Nanobody changes against a Streptomyces SH3 domain-containing protein

A tryptophan on a strand is the most distinctive residue of the site considered here, on an SH3 domain-containing protein from Streptomyces. The site also offers asparagines, aspartates, a tyrosine and a loop bearing neighbouring valines. The binder is a nanobody of 119 residues. Every structure and every effect on binding below is computed rather than measured.

Target sequence: MKLKKALVSITATTAALGGFTIGGATPASAAGYGCGSVGRNISDAVHKVVVGDMLNGPSASCRQTRSVASGTTFYAWCGVYNKHGNLWVYGRTSDDSTGWIYSQDLTKESGSVKIC

Starting nanobody: QWQLVESGGGLVQAGGSLRLSCTASGFTVSSNLMGWYRQTAGNEREWVAFIKSSGSTNYADSVKGRFTISRDNAKNTVYLQMNSLKPEDTAVYYCATRRLVDGDYSLYWGQGTPVTVSS

The two are predicted to dock like this:
Amino acid sequence: MKLKKALVSITATTAALGGFTIGGATPASAAGYGCGSVGRNISDAVHKVVVGDMLNGPSASCRQTRSVASGTTFYAWCGVYNKHGNLWVYGRTSDDSTGWIYSQDLTKESGSVKIC
Amino acid sequence: QWQLVESGGGLVQAGGSLRLSCTASGFTVSSNLMGWYRQTAGNEREWVAFIKSSGSTNYADSVKGRFTISRDNAKNTVYLQMNSLKPEDTAVYYCATRRLVDGDYSLYWGQGTPVTVSS
């Protein structure tokens, strides 16, 4: 049952759900990225925060380190697909806080995000 | 099974108002982040507003001051009151939420309700 819902959700959301995807990425791209991990500054993409739950790792089970106001600019440096197939993005807010935000909690303004 | 059903869309003249409704089943709106998004043909969905379980609300700059998100916990329903409507508000409006599944997010969407604002 959970697998069916996850597959439907992934399929239903890949095209237009308030976020973005990175082509060619695999679920295993999160290898070496757990709670407490930091990403790499390798992209110059700019996003805008919709839901500002900034965490210390690329999973909803990680600790939230900051609540970022909606509309805040988020400089997106790299992303990982975690074990659940969810894309999480590491970057910096305009107020210099760094952390991970779920890709569906961001909207793309410019540029492209590379895999960490 | 989590489901969301939007209603209240239609045709309205510029400057007019509409109230959209999103009724949830399988979960309570008061315990979950609830959001409104909109989409025009050929474009990505655009965030409009959300309401957190705490009751805290936030809005996209393009609708701030004109749209209000609210909820009625007894009816398990979230509303989007849209005032001072403009032709650029024309879109299909979607209600959305997310669920923690095995320590991560799974997204749920309604079917969408179309809104047309004529000049």

Numbering runs sequentially along each chain and follows no antibody scheme. Each trial makes one change to the baseline, the best design so far, which at first is the starting nanobody.

Problem: Describe how the Y105R variant binds the target compared with the baseline.

Solution: It is predicted to bind far more weakly. In the baseline, Y105 of the binder's CDR3 loop rests against target A60, W88 and Y102, and its backbone hydrogen bonds to target N86. The arginine variant cannot be placed reliably, which suggests that a flexible, charged side chain suits this aromatic patch poorly.

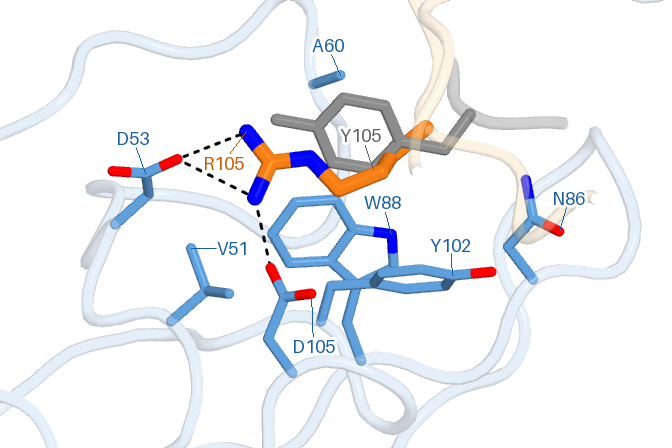
Y105R near target A60, N86, W88 and Y102, with the old side chain gray, the new one orange and target residues blue. Dashes in these pictures mark polar contacts in a single prediction; the discussion ignores those that don't recur across predictions.

Problem: Does the D102Y variant retain less affinity for the target than the baseline?

Solution: Yes, it is expected to retain less. Binder position 102, in CDR3, hydrogen bonds through its backbone to target H84 with either side chain. The nanobody shifts and its W109 meets target V8, but these contacts do not explain the loss.

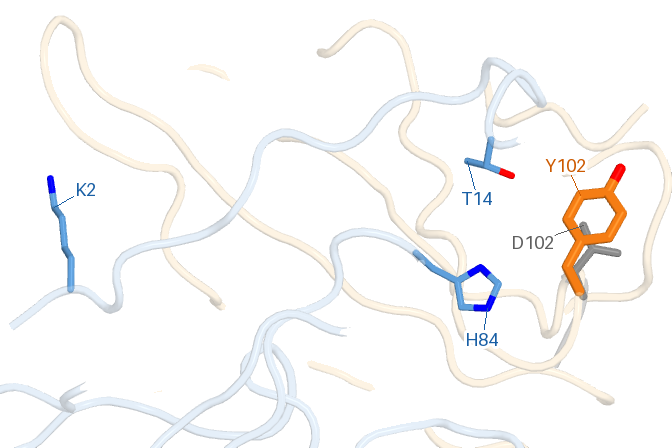
The binder's D102Y change, with target K2, T14 and H84.

Problem: Does N58D impair binding to the target?

Solution: No, predicted binding is left about intact, and the baseline stands. Asparagine and aspartate at this CDR2 position both lie against target S70. The pose adjusts and adds contacts, including a salt bridge from binder D61 to target K48, with no net benefit.

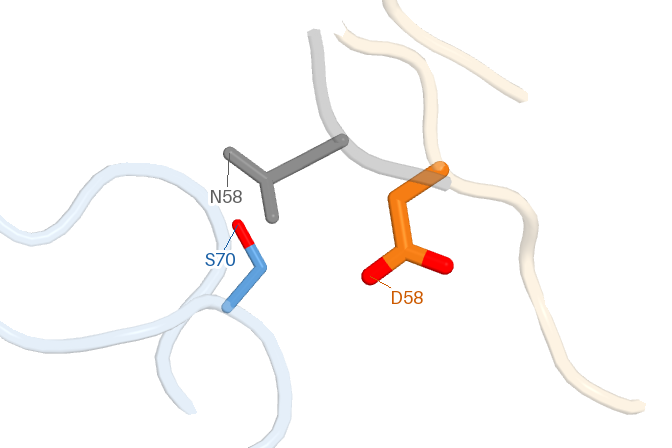
N58D beside target S70.

Problem: Does F50V make this binder stickier to the target?

Solution: No, it is modelled as about equally sticky and is not kept. Binder F50, in CDR2, covers target V50 and V51, which the smaller valine only grazes. The nanobody resettles, linking its D61 to target K48, its G103 to target A60 and its D104 to target W88. These gains may offset the lost packing.

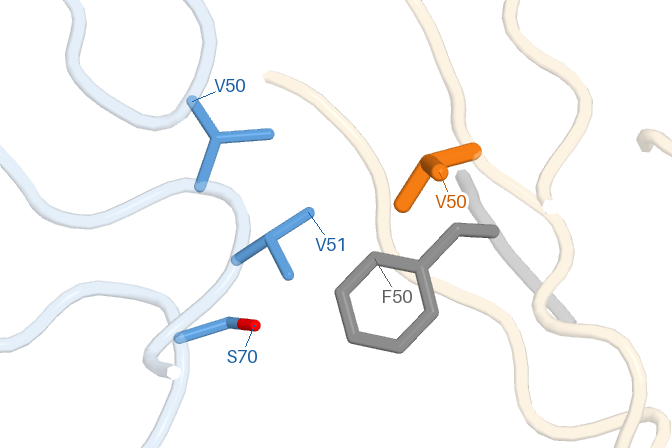
The binder's F50V change, with target V50, V51 and S70.

Problem: What is your verdict on D104S: a help, a hindrance, or neither?

Solution: A hindrance to predicted binding. Binder D104, in CDR3, hydrogen bonds to target N82, N86 and the backbone of A60, while nestling against target H84 and N86. Serine keeps only the H84 contact, probably because it is too short to span those partners. As the pose shifts, binder L100 reaches target A60, but binder G103 loses its backbone bond to target S61.

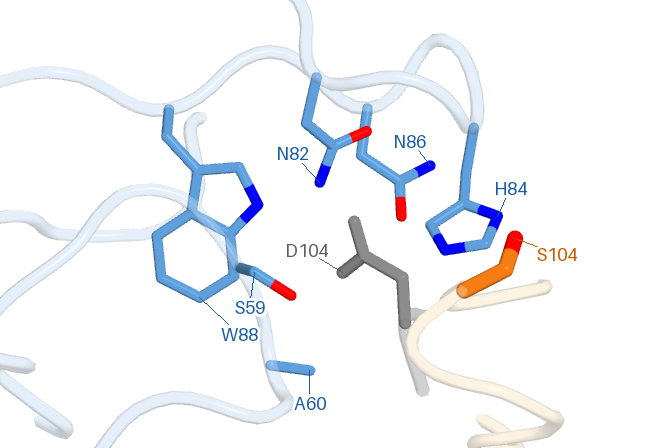
D104S among target A60, N82, H84 and N86.

Problem: Would F50D likely compromise the binder's hold on the target?

Solution: Yes, the computed hold is far weaker. The binder's phenylalanine lies on target V50 and V51, whereas the aspartate variant yields no dependable arrangement. Since valine is tolerated here, the likely trouble is placing a charge against nonpolar side chains, more than losing the ring.

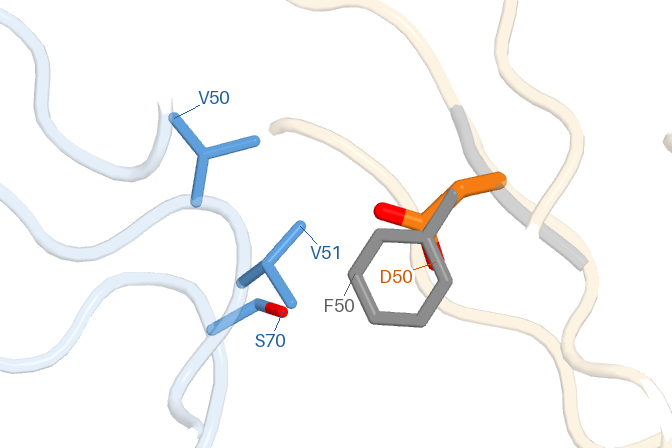
F50D laid onto the baseline's pose, with target V50, V51 and S70.

Problem: Describe how the D104W variant binds compared with the baseline.

Solution: Its predicted binding is much weaker. No trustworthy complex emerges, so the new contacts are unknown. Tryptophan is presumably too bulky for the niche formed by target A60, N82, H84 and N86, and it cannot accept hydrogen bonds as aspartate does.

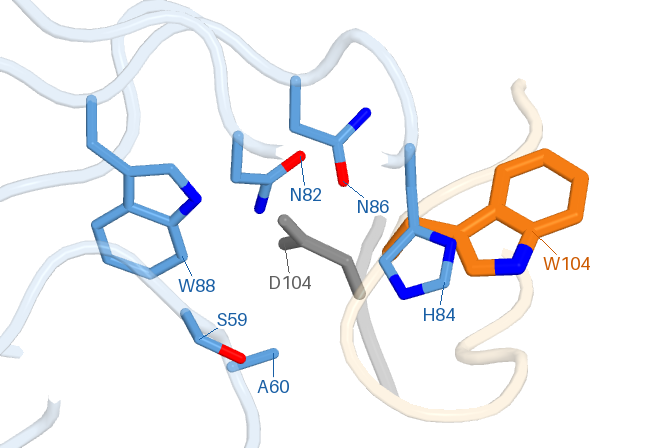
D104W with target A60, N82, H84, N86 and W88.

Problem: Does the D104N variant retain less affinity than the baseline?

Solution: Yes, it is predicted to retain less, and its position on the target is uncertain. Asparagine is nearly the size of aspartate, but it is neutral and swaps an accepting oxygen for a donating amide nitrogen. Size alone therefore seems insufficient to satisfy target N82, N86 and the A60 backbone.

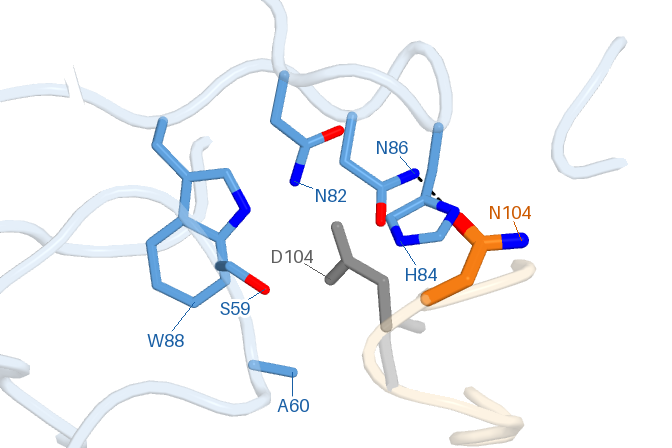
D104N amid target A60, N82, H84 and N86.

Problem: Does G103L impair binding to the target?

Solution: Yes, modelled binding is impaired. Binder G103, in CDR3, uses its backbone to hydrogen bond with target S59 and S61. Leucine merely brushes target S59, A60, S61 and H84. In the shifted pose, binder R98 gains contact with target Y102, but binder D102 loses its bond to target H84 and binder D104 its packing against target N86. Having no side chain, glycine probably lets the two backbones approach closely.

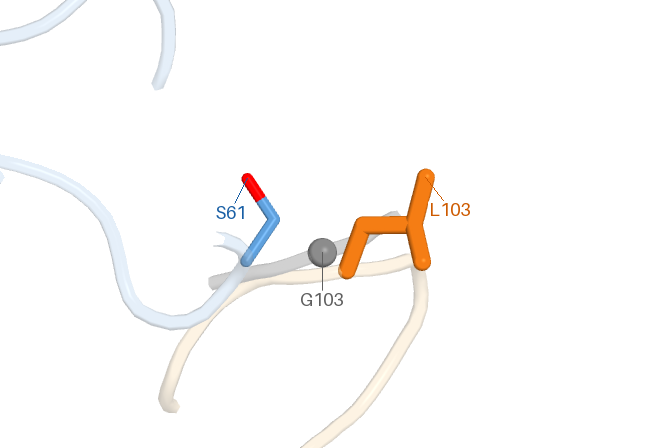
G103L beside target S61.

Problem: Does Y105I make this binder stickier?

Solution: No, it is predicted to be less sticky. Isoleucine still meets target A60, W88 and Y102 and keeps the backbone bond to target N86, but the nanobody moves and its G103 loses the bond to target S59. Taken with the arginine result, this suggests that a flat ring fits the patch better than either a branched or a charged side chain.

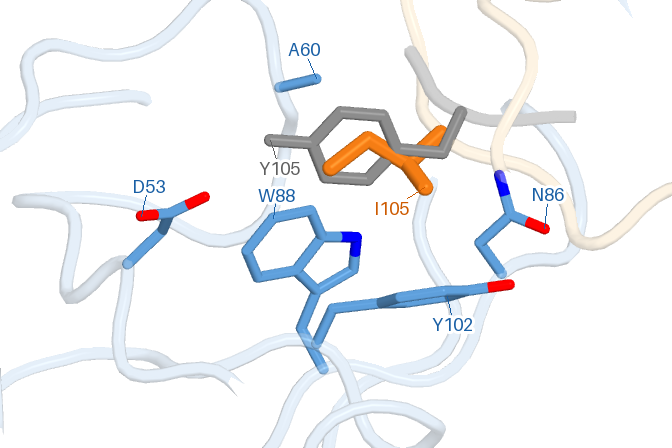
Y105I with target A60, N86, W88 and Y102.

Problem: Is N58S a help, a hindrance, or neither for binding?

Solution: Neither, really, in the prediction, so the baseline stays. The binder's asparagine sits against target S70, and serine hardly reaches it. With aspartate also tolerated, this contact appears to contribute little.

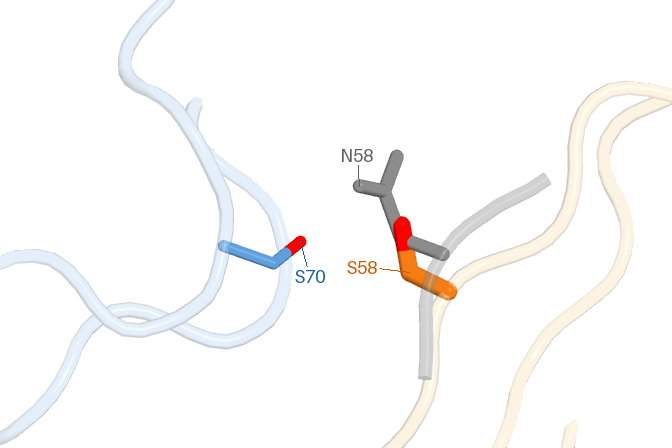
N58S next to target S70.

Problem: Would R99D likely compromise the binder's hold?

Solution: Unlikely; the computed hold stays about the same, and the change is not adopted. Although binder position 99 belongs to CDR3, neither side chain makes lasting contact with the target, which may be why even a charge reversal passes unnoticed.

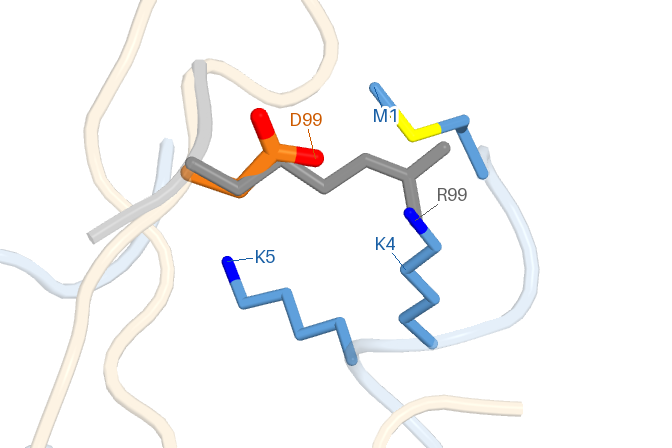
R99D with target M1, K4 and K5.

Problem: Describe how the K52R variant binds compared with the baseline.

Solution: It is predicted to bind more tightly. Binder K52, in CDR2, has no consistent partner, whereas arginine forms a salt bridge with target D53 as the pose adjusts. Both are positive, so the gain plausibly comes from arginine's longer reach and broad guanidinium group. It joins binder R98, which already pairs with target D53 and D105. K52R is carried forward into the baseline.

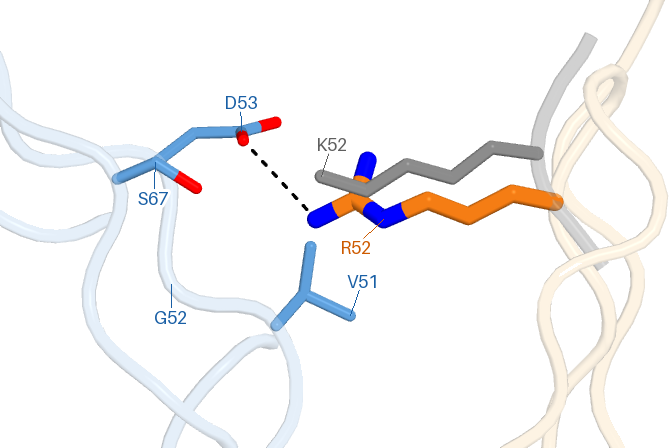
K52R with target V51, G52, D53 and S67.

Problem: Does the D104T variant retain less affinity than this baseline?

Solution: Yes, it is expected to retain far less. In the baseline carrying K52R, binder D104 hydrogen bonds to target W88 as well as to target N82, N86 and the A60 backbone. The threonine variant finds no convincing placement. Its short, neutral side chain probably cannot sustain that network, and its branch may crowd the niche.

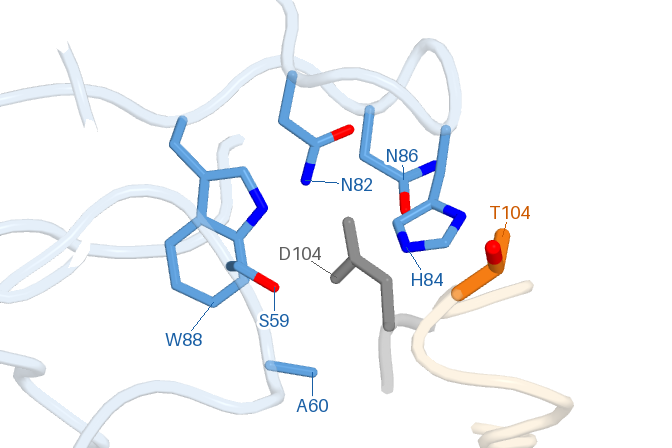
D104T among target A60, N82, H84, N86 and W88.

Problem: Does L107Y impair binding to the target?

Solution: No, it improves predicted binding. Binder L107, in CDR3, leans on target Y102 and Q104. With a shift in pose, tyrosine preserves both contacts and adds a hydrogen bond to target D105. A ring tipped with a hydroxyl seems well suited to a spot where aromatic surface borders an acidic residue. L107Y joins K52R in the baseline.

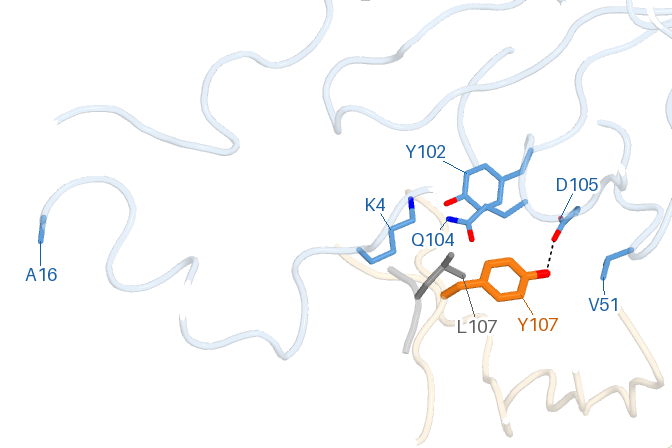
L107Y with target Y102, Q104 and D105.

Problem: Does D104N, made on the baseline with K52R and L107Y, make the binder stickier?

Solution: No, it is modelled as less sticky. Asparagine stays against target H84 and bonds to target N86, but gives up the bonds to target A60, N82 and W88. Binder Y105 gains a backbone bond to target Y102, while binder G103 loses its bond to target S61. The full network apparently depends on the carboxylate.

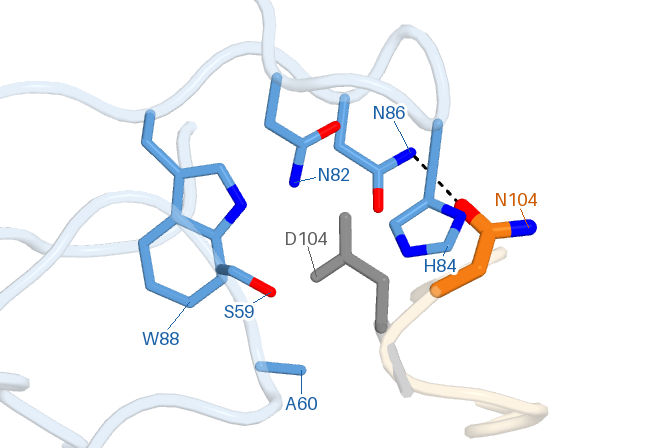
D104N with target A60, N82, H84, N86 and W88.

Problem: What is your verdict on D104S in the same baseline: a help, a hindrance, or neither?

Solution: A hindrance, by prediction. Serine again keeps only the contact with target H84. The pose moves, and binder G103 loses its bonds to target S59 and S61, suggesting that aspartate also holds the neighbouring backbone in place.

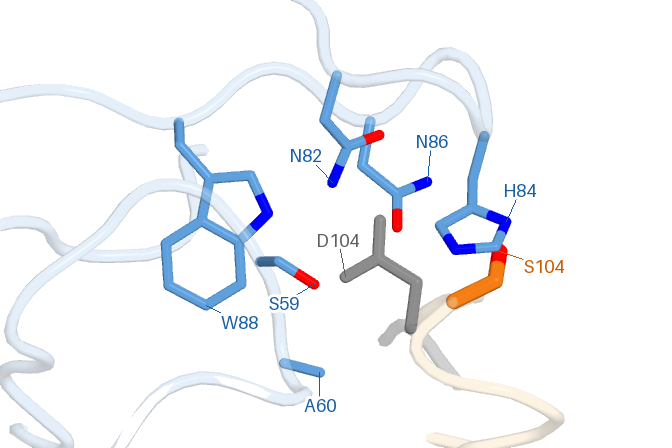
D104S with target S59, A60, N82, H84, N86 and W88.

The best design carries K52R/L107Y. It is predicted to bind far better than the starting nanobody, and its interface is modelled with confidence.

Final nanobody: QWQLVESGGGLVQAGGSLRLSCTASGFTVSSNLMGWYRQTAGNEREWVAFIRSSGSTNYADSVKGRFTISRDNAKNTVYLQMNSLKPEDTAVYYCATRRLVDGDYSYYWGQGTPVTVSS

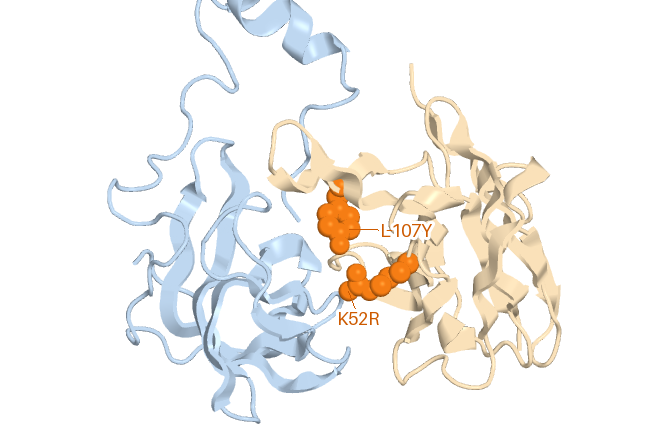
The whole final complex, with the target pale blue, the binder pale orange and the K52R/L107Y side chains as orange spheres.

The predictions favor a binder whose CDR3 carries the interface. At binder position 104 they favor aspartate, bonded to target N82, N86, W88 and the A60 backbone. It is best flanked by glycine at 103, for a close approach to target S59 and S61, and tyrosine at 105, against the target's aromatic patch. Aspartate also fares better than tyrosine at binder position 102, for unclear reasons. The target's acidic D53 and D105 are well served by binder arginines at 52 and 98, although 98 is never varied, and by tyrosine at 107.

Over target V50 and V51, where binder L33 and W47 also rest, the predictions favor a nonpolar side chain at binder position 50. Binder positions 58 and 99 tolerate the changes tried. The changes to avoid in the binder are a negative charge at 50, bulk at 103, loss of the ring at 105, and replacement of the aspartate at 104, even by its close relative asparagine.